The most distinctive feature of this site was a tyrosine in a loop, an exposed aromatic ring that several binder residues gathered around. The target was an HTH luxR-type domain-containing protein from Bacteria, and the chain shown may be only one domain of it. Domains of this family typically bind DNA.

Target sequence: MARPPGRWPGMDHQLSPREAEVVAFITQGLSNQDITERAYLSMNTVKTYIRSAYLKMGVTTRSQAVRWGMQHGMDDPRQSQ

The binder was an antibody Fv, made of a heavy-chain variable domain (VH) and a light-chain variable domain (VL). Residues were numbered sequentially along each chain, not by an antibody scheme.

Starting design: VH: EVQLQQSGAELVRPGALVKLSCKASGFTIIDYVIHWVKQRPEQGLELIGWINPHEGKTIYDPKFQDKASITADTSSNTAYLQLSSLTSEDTAVYYCARLYLGKIDYWGQGTTLTVSS VL: DIKMTQSPSSMSASLGESVTITCKASRDVKNKLSWYQQKPWKSPKTLIYYADKLMDGVPSRFSGSGSGQDYSLTISSLESDDTATYYCLQLARYPSTFGSGTKLELK

A model of the two together, with the target as the first chain:
């Protein structure tokens, strides 16, 4: 069965693939340092994605971001289906 | 559909330089990490290195640091592996692969490089 | 470098049997271990990530287990399509390193 190409979690909320990756890891409870190691990103880049993702998600705190991610199924590392 | 389409087989002489390509379709490479993997005939898989095109960061396994150069061209959505000073030890199949969400989820079909004197 | 010791290097088994392939890491890889299947003349295919999570589309007869330094891939109820070489890969520390491979053949 064919699936749509190029889908990623949070796409419907205009998150980029990298922003979505970072938010997914945040929802899983990873620290910023853990995210740099898991996603192969510098700390500055992780923080930049967090800032831009939070704006798109309409949240301002990490606990709000975790709640948002759980509500949108981002705690599963698989792409949204 | 996500695909990594690699360039065709190469037959080259020792001492030459070759540049292998890995064209992505169905996603934009700027948003992902691309790995390069070497497999010699009848042998296992070895990581060469990876590139994060967004940051322009490239990391190599130390034994490939003087052999390989990994680049990406985001305008053509293509990653490249350049190999220099070729010897018979470089005869192998070379794969590109995408890392996303902590896993390698797509592999290219491989490019066979033969270095023959 | 983290050395991955994979065993056995080859094995033969019959249709319907269960087989287990192991990877031992020289250090704790914290479940950042993946399993790959490679058939002759084909690129590798990812089966398992994070030690025990199945990639979409991979049959449930494949399973991964383990923690720390010791990991296993189990294939229950072998089918002819399972003839391949299997590799583990640790993604815990750079440089990421593959196991040496296990060639699985049917009797």
């Amino acid at each position: 069965m064919a699936r749509p190409p190029g889908r990623w979690p949070g796409m419907d909320h205009q998150l980029s693939p990298r922003e979505a990756e970072v938010v997914a890891f945040i929802t899983q409870g990873l620290s910023n340092q853990d995210i740099t190691e898991r996603a192969y990103l510098s700390m500055n880049t992780v923080k930049t994605y967090i800032r831009s993702a939070y704006l798109k998600m309409g949240v301002t705190t990490r606990s709000q971001a975790v709640r948002w991610g759980m509500q949108h199924g981002m705690d599963d590392p698989r792409q949204s289906q | 559909e996500v695909q990594l389409q690699q360039s065709g087989a190469e037959l080259v002489r020792p001492g030459a330089l070759v540049k292998l390509s890995c064209k992505a379709s169905g996603f934009t490479i700027i948003d992902y990490v691309i790995h390069w993997v070497k497999q010699r005939p009848e042998q296992g898989l070895e990581l060469i290195g990876w590139i994060n095109p967004h940051e322009g960061k490239t990391i190599y396994d130390p034994k490939f640091q003087d052999k390989a150069s990994i680049t990406a061209d985001t305008s053509s959505n293509t990653a490249y592996l350049q190999l220099s000073s070729l010897t018979s030890e470089d005869t192998a199949v070379y794969y590109c692969a995408r890392l996303y969400l902590g896993k390698i989820d797509y592999w290219g079909q491989g490019t066979t490089l033969t270095v023959s004197s | 470098d983290i050395k991955m010791t994979q065993s056995p290097s080859s094995m033969s088994a019959s249709l319907g049997e269960s087989v287990t392939i192991t990877c031992k890491a020289s250090r704790d890889v914290k479940n950042k271990l993946s399993w790959y299947q490679q058939k002759p003349w084909k690129s590798p295919k990812t089966l398992i990530y994070y030690a025990d999570k199945l990639m979409d589309g991979v049959p449930s007869r494949f399973s991964g287990s383990g923690s720390g330094q010791d990991y296993s891939l189990t294939i229950s109820s072998l089918e002819s399509d399972d003839t391949a070489t299997y590799y583990c890969l640790q993604l815990a520390r750079y440089p990421s390193t593959f196991g040496s491979g296990t060639k699985l053949e049917l009797k």

All the structures and binding effects described here were computed; none was measured in a laboratory.

The loop tyrosine was the target's Tyr40. In the starting model, VH Val33, His35, Trp50 and Leu99 all packed against it, and the side chain of VH Asn52 hydrogen-bonded to its backbone. Beside it, VH Glu55 hydrogen-bonded to the target's Ser42 and Thr45. On another side of the site, VH Tyr100 lay among the target's Trp8, Pro17 and Glu21, and VH Asp31 and Tyr32 also packed on Pro17. The VL covered a positively charged edge: its Tyr50 hydrogen-bonded to the target's Arg38, its Asp56 formed a salt bridge with the target's Arg78, and its Lys32 sat close to Arg38 with the same charge.

Mutations were tried one at a time, each on the best design so far, called the baseline. At each one, it is worth pausing to guess the outcome before reading on.

The first mutant carried VH Leu101Ile, in CDR-H3. By the model, it was less likely to bind than the starting design, which stayed the baseline. Leu101 had packed on the target's Glu21, and its backbone had hydrogen-bonded to the same residue. Ile101 kept both contacts and also reached the target's Pro9 and Phe25, while VL Lys32 now packed on Arg38. The contact list therefore did not explain the loss. One tentative inference was shape: isoleucine is as greasy as leucine and about the same size, but it branches closer to the backbone.

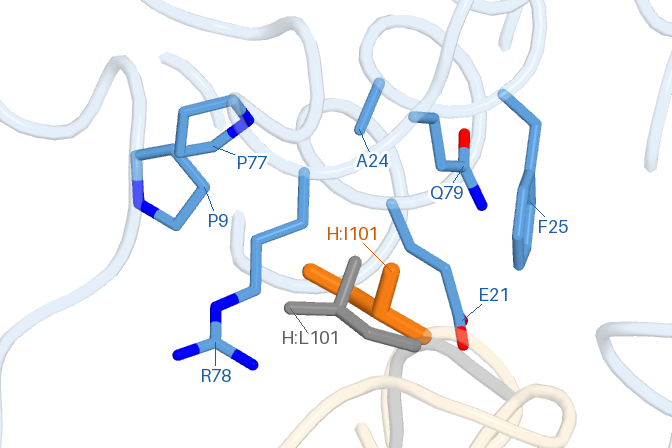
Close-up of VH Leu101Ile, with the old side chain in gray, the new one in orange and the target's Pro9, Glu21, Ala24, Phe25, Pro77, Arg78 and Gln79 in blue. Dashes in these pictures mark polar contacts in a single prediction; a bond that most other predictions lack is treated as absent in the text.

The next mutant changed a neighbor in the same loop, VH Tyr100Arg. Its predicted affinity decreased sharply, and the mutation was not kept. In the baseline, the ring of Tyr100 packed on the target's Trp8, Pro17 and Glu21, and its side chain hydrogen-bonded to the backbone of Pro17. With Arg100, the model could not place the complex reliably, so no new contacts could be trusted. Arginine might have looked attractive next to the acidic Glu21, but it has neither an aromatic ring nor a hydroxyl group, and that loss probably mattered more than the added charge.

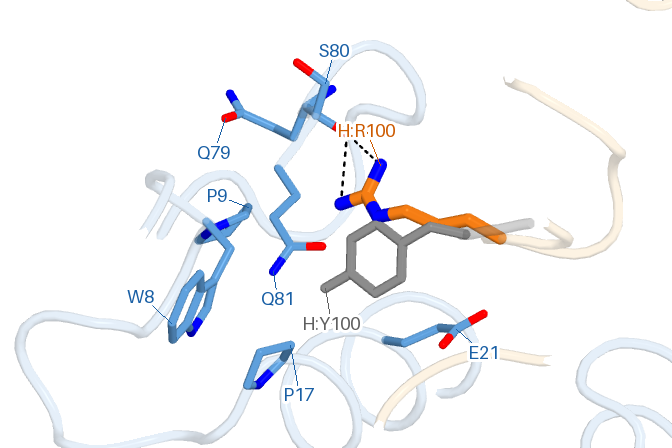
Close-up of VH Tyr100Arg, with the target's Trp8, Pro9, Pro17, Glu21, Gln79, Ser80 and Gln81.

VH Gly102Pro came next, still in CDR-H3. This mutant was expected to bind far less well than the baseline, which was unchanged. Gly102 had made only slight contact with the target's Glu21, Phe25 and Arg38. The model gave no dependable pose for Pro102. A likely reason was room: glycine has no side chain, and this tight spot may not have had space for one.

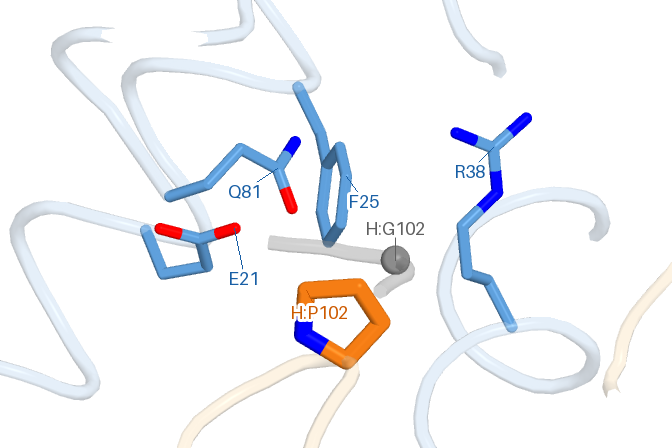
Close-up of VH Gly102Pro, with the target's Glu21, Phe25, Arg38 and Gln81.

Position 101 was then revisited with VH Leu101Val. The mutation was expected to reduce affinity, and the baseline kept its leucine. The packing of Leu101 on the target's Glu21, and the hydrogen bond from its backbone, could not be followed into the mutant, because the model had no trustworthy placement for it. Valine is smaller than leucine, but size alone could not account for both mutants, since isoleucine is not smaller. What the two replacements shared was branching next to the backbone, so shape remained the more cautious inference.

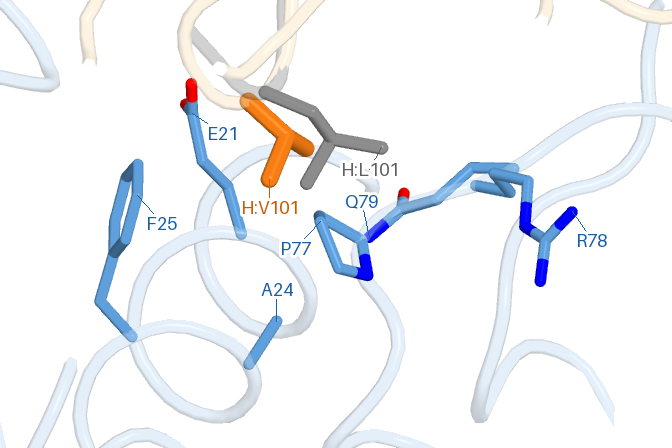
Close-up of VH Leu101Val, with the target's Glu21, Ala24, Phe25, Pro77, Arg78 and Gln79.

Attention moved to CDR-H2 with VH Glu55Asn. By the model, this mutant was much less likely to bind, and it was set aside. Glu55 had packed on the target's Leu41, Ser42 and Thr45, and its side chain had hydrogen-bonded to the backbone of Ser42 and to the side chains of Ser42 and Thr45. Asn55 came without a reliable pose. Asparagine can also form hydrogen bonds, but it is shorter and carries no charge, so it probably could not replace glutamate's whole set of contacts with these small polar residues.

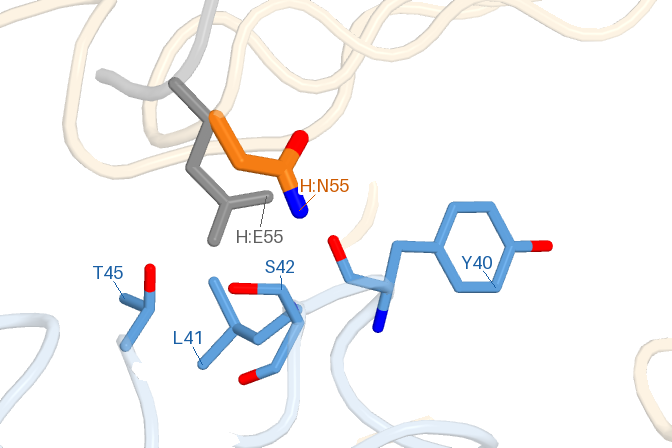
Close-up of VH Glu55Asn, laid onto the earlier design's pose, with the target's Tyr40, Leu41, Ser42 and Thr45.

A second replacement at position 100 followed, VH Tyr100Ile. Predicted affinity again fell by a large margin, and Tyr100 stayed in the baseline. The baseline tyrosine still combined packing on the target's Trp8, Pro17 and Glu21 with a hydrogen bond to the backbone of Pro17. The model reached no confident answer for how Ile100 would sit. Isoleucine is hydrophobic, as arginine is not, yet it also lacks the aromatic ring and the hydroxyl, which fitted the earlier inference.

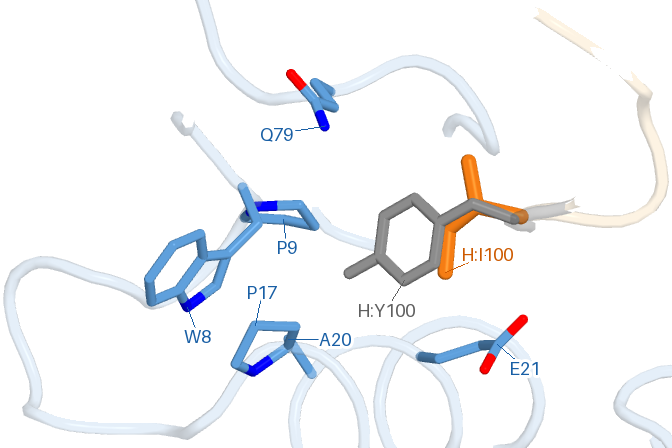
Close-up of VH Tyr100Ile, laid onto the earlier design's pose, with the target's Trp8, Pro9, Pro17, Ala20, Glu21 and Gln79.

The next mutant carried VH His54Phe, in CDR-H2 beside Glu55. It was more likely to bind, by the model, and it became the new baseline. His54 had only brushed the target's Thr45 and Tyr49, whereas Phe54 packed firmly on Thr45. There were losses elsewhere: VH Asn52 no longer hydrogen-bonded to the target's Arg18, and Glu55 no longer packed on Ser42. VL Lys32 was also no longer crowded against Arg38. The probable benefit was that a larger, more hydrophobic ring covered Thr45, whose side chain includes a methyl group.

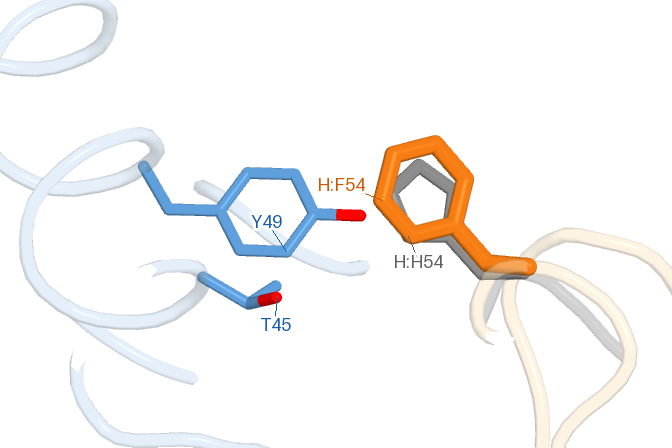
Close-up of VH His54Phe, with the target's Thr45 and Tyr49.

With Phe54 in place, the VL was tested through Leu91Phe, in CDR-L3. Predicted affinity was essentially unchanged, so the baseline stood. Leu91 had only grazed the target's Tyr40, and Phe91 made no lasting contact with the target at all. Two aromatic rings near each other might have been expected to stack, but none of that appeared in the model. The contacts did not show why the change was tolerated.

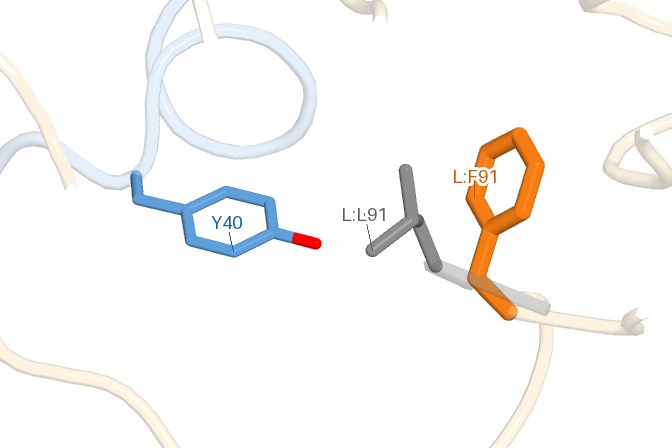
Close-up of VL Leu91Phe, with the target's Tyr40.

VL Tyr50Gln, in CDR-L2, came next. This mutant was expected to bind about as well as the baseline, and it was not adopted. Tyr50 had packed on the target's Arg38 and hydrogen-bonded to it, while Gln50 touched Arg38 and Gln28 only lightly. Other contacts appeared at the same time: VH Glu1 formed a salt bridge with the target's Arg3, VH Leu101 packed on Pro77, and VL Lys32 packed on Arg38. These gains may have offset the weaker hold at position 50. Glutamine is polar but neutral, so it offered no charge to pair with the arginine.

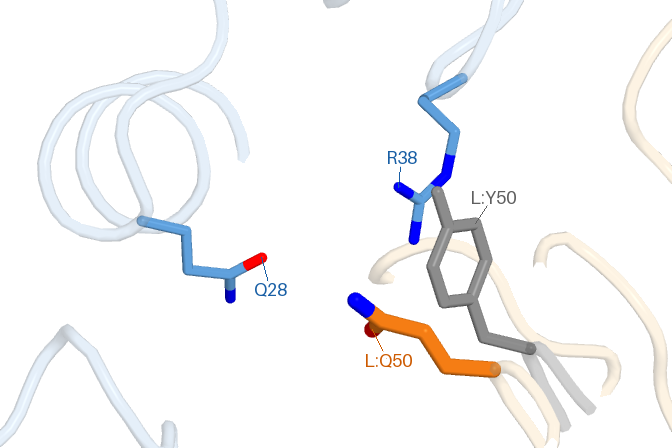
Close-up of VL Tyr50Gln, with the target's Gln28 and Arg38.

In CDR-H1, the mutation was VH Tyr32Trp. It was expected to reduce affinity greatly, and the baseline was left alone. Tyr32 had packed on the target's Pro17, next to the contacts of VH Asp31 and Tyr100. For Trp32, the model offered no pose worth trusting. Tryptophan is also aromatic, so the mutant did not lose that character. Its greater bulk was the likelier problem in a crowded corner.

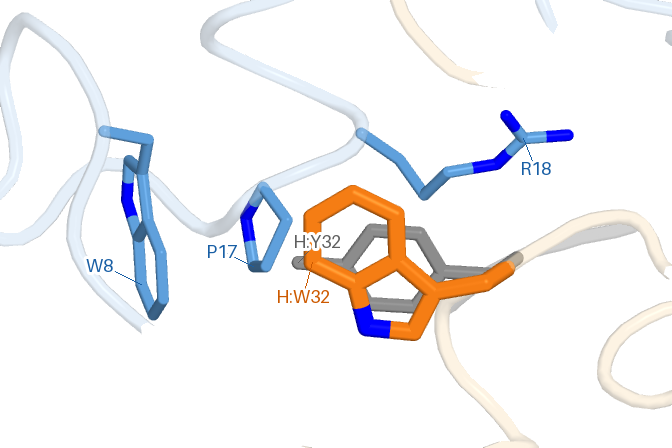
Close-up of VH Tyr32Trp, with the target's Trp8, Pro17 and Arg18.

VL Asp52Ser was tried next, in CDR-L2. By the model, the mutant was neither more nor less likely to bind in any clear way, and the baseline was retained. Asp52 had packed on the target's Gln79 and hydrogen-bonded to it. Ser52 gave up the packing but kept the hydrogen bond, and VH Glu1 and Glu55 gained packing on the target's Arg3 and Thr45. Gln79 is polar but uncharged, so a small polar partner probably served it about as well as an acidic one.

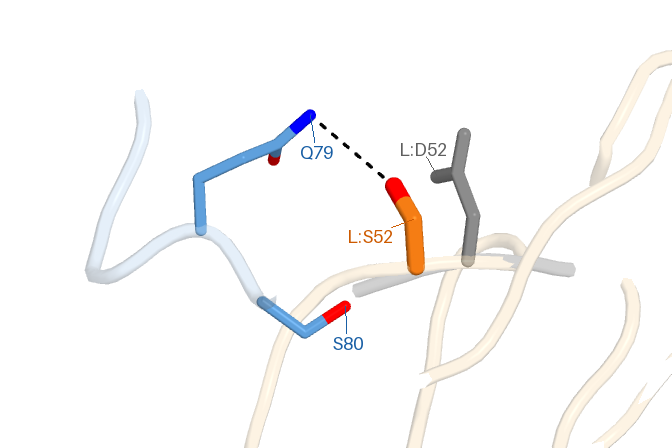
Close-up of VL Asp52Ser, with the target's Gln79 and Ser80.

The next mutant returned to CDR-L2 with VL Tyr50Asp. Its predicted affinity increased, and it replaced the baseline, so VH Phe54 and VL Asp50 were now carried forward together. The hydrogen bond and packing of Tyr50 on the target's Arg38 gave way to a salt bridge from Asp50. VL Lys32 moved in to pack on Arg38 as well, which also brought two positive charges close together. The most likely gain was the pairing of opposite charges. Neutral glutamine at the same position had offered no such pairing and had brought no improvement.

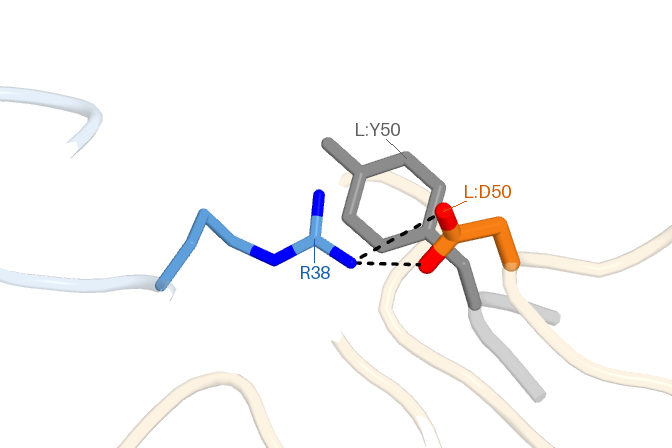
Close-up of VL Tyr50Asp, with the target's Arg38.

CDR-L3 was examined again with VL Leu91Ile. The model judged this mutant less likely to bind, and Leu91 remained. The baseline leucine still made only glancing contact with the target's Tyr40, and Ile91 made no steady contact. Phe91 had lost the same slight touch without a clear penalty, so the contacts did not explain why isoleucine fared worse.

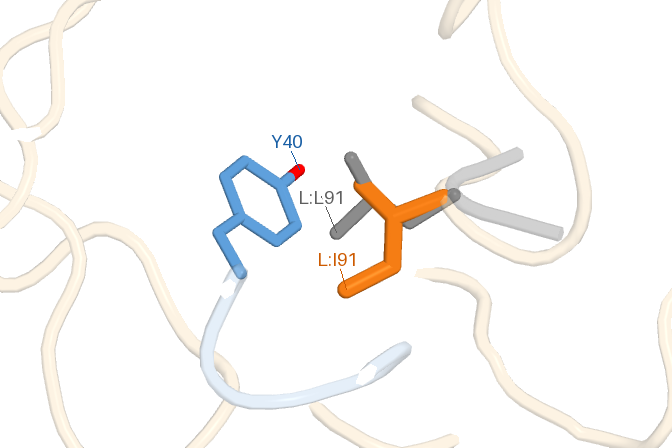
Close-up of VL Leu91Ile, with the target's Tyr40.

The following mutant placed a larger residue near the central tyrosine, VH Val33Tyr in CDR-H1. A large drop in affinity was predicted, and the mutation was rejected. Val33 had packed on the target's Tyr40, sharing that ring with VH His35, Trp50 and Leu99. No credible arrangement emerged for Tyr33. With so many side chains already around Tyr40, a much bulkier one probably had nowhere to go.

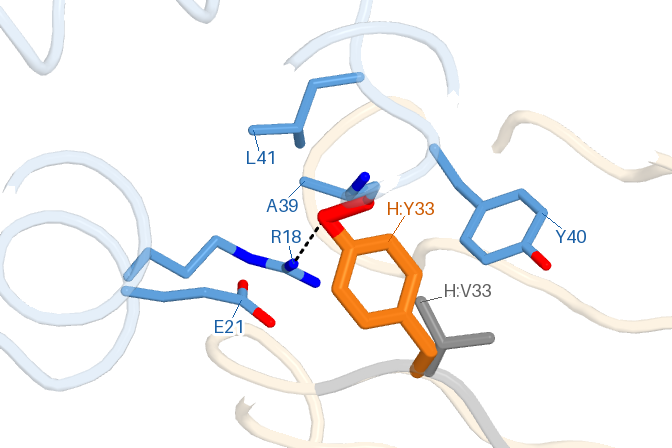
Close-up of VH Val33Tyr, with the target's Arg18, Glu21, Ala39, Tyr40 and Leu41.

VH Tyr100Leu then tested position 100 with another hydrophobic side chain. The mutant was expected to bind much more weakly than the baseline, which kept its tyrosine. This time there was a pose to read. Leu100 still packed on the target's Pro17 and Glu21, but the contact with Trp8 and the hydrogen bond to the backbone of Pro17 were gone. VH Glu55 gained packing on Thr45, while three other contacts were lost: a backbone hydrogen bond between VH Gly26 and the target's Gly6, one from the backbone of VH Asp31 to Arg18, and the packing of VH Leu101 on Pro9. Partial packing was evidently not enough in the model, consistent with a need for both the ring and the hydroxyl.

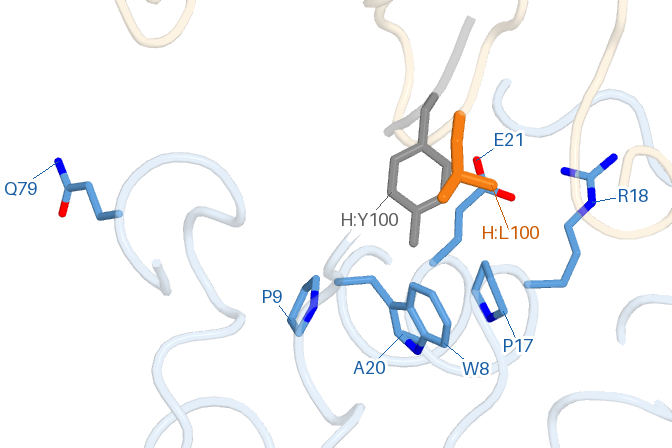
Close-up of VH Tyr100Leu, with the target's Trp8, Pro9, Pro17, Arg18, Ala20, Glu21 and Gln79.

VL Tyr49Asp altered a framework residue just before CDR-L2. Predicted affinity decreased, and the baseline was kept. Tyr49 had touched the target's Pro77 only faintly, and Asp49 made no stable contact with the target. The more telling change was next door, where VL Asp50 lost its salt bridge with Arg38. A second negative charge beside Asp50 may have disturbed that pairing, though this was only an inference.

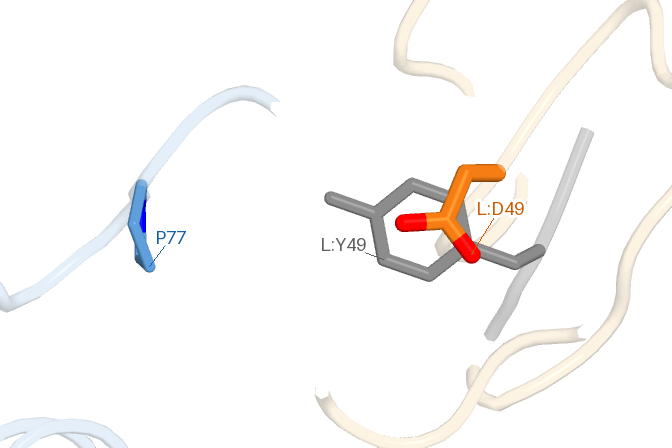
Close-up of VL Tyr49Asp, with the target's Pro77.

VH Gly102Leu put a flexible hydrophobic side chain where proline had been tried before. By the model, it was far less likely to bind, and the glycine stayed. Gly102 still made only light contact with the target's Glu21, Phe25 and Arg38, and no reliable pose was found for Leu102. Leucine lacks proline's rigid ring, so rigidity alone could not explain both failures. Lack of room for any side chain suited both.

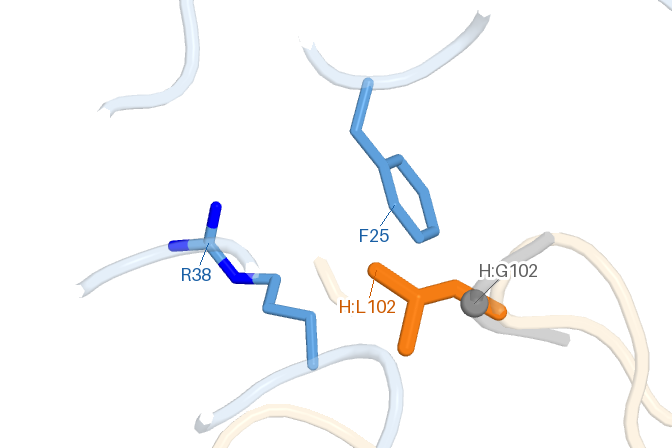
Close-up of VH Gly102Leu, with the target's Phe25 and Arg38.

The best design was therefore the starting antibody with VH His54Phe + VL Tyr50Asp.

Final design: VH: EVQLQQSGAELVRPGALVKLSCKASGFTIIDYVIHWVKQRPEQGLELIGWINPFEGKTIYDPKFQDKASITADTSSNTAYLQLSSLTSEDTAVYYCARLYLGKIDYWGQGTTLTVSS VL: DIKMTQSPSSMSASLGESVTITCKASRDVKNKLSWYQQKPWKSPKTLIYDADKLMDGVPSRFSGSGSGQDYSLTISSLESDDTATYYCLQLARYPSTFGSGTKLELK

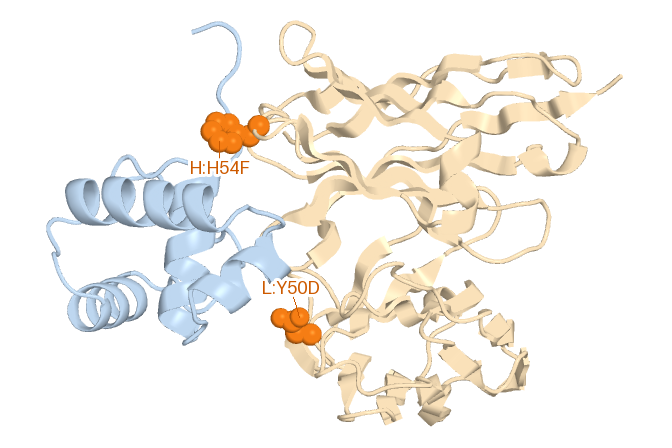
The whole final complex, with the target in pale blue, the binder in pale orange and the side chains that differ from the start shown as orange spheres.

Its predicted affinity was far higher than that of the starting design, although the modelled interface was only moderately confident and real binding remained unknown. Phe54 packed on the target's Thr45, and Asp50 held Arg38 in a salt bridge. VL Lys32 paired with the target's Glu37 while still lying close to Arg38.

Taken together, the predictions favored a binder that surrounded the target's Tyr40 with side chains of fitting size. VH Val33, His35, Trp50 and Leu99 did this, and a tyrosine at position 33 appeared too large. Near Pro17, they favored tyrosine at VH 100, since arginine, isoleucine and leucine all did far worse, and tyrosine rather than tryptophan at VH 32. At VH 101 they favored leucine over isoleucine or valine, for reasons the contacts did not settle, and at VH 102 they favored glycine over both larger residues tried. Around Ser42 and Thr45, they favored glutamate at VH 55 over asparagine, and a broad hydrophobic ring at VH 54 over histidine.

On the VL side, the target's Arg38 called for an acidic partner. Aspartate at VL 50 was predicted to do better than tyrosine or glutamine, but a second aspartate at VL 49 was predicted to do harm. The existing salt bridge between VL Asp56 and the target's Arg78 followed the same logic, though position 56 was never tested. VL 52 tolerated either aspartate or serine, and VL 91 accepted phenylalanine but not isoleucine, without a clear reason. For this target, the predictions advised against adding bulk where VH already packed tightly, giving up the ring and hydroxyl of VH Tyr100, or shortening the acidic side chain at VH 55.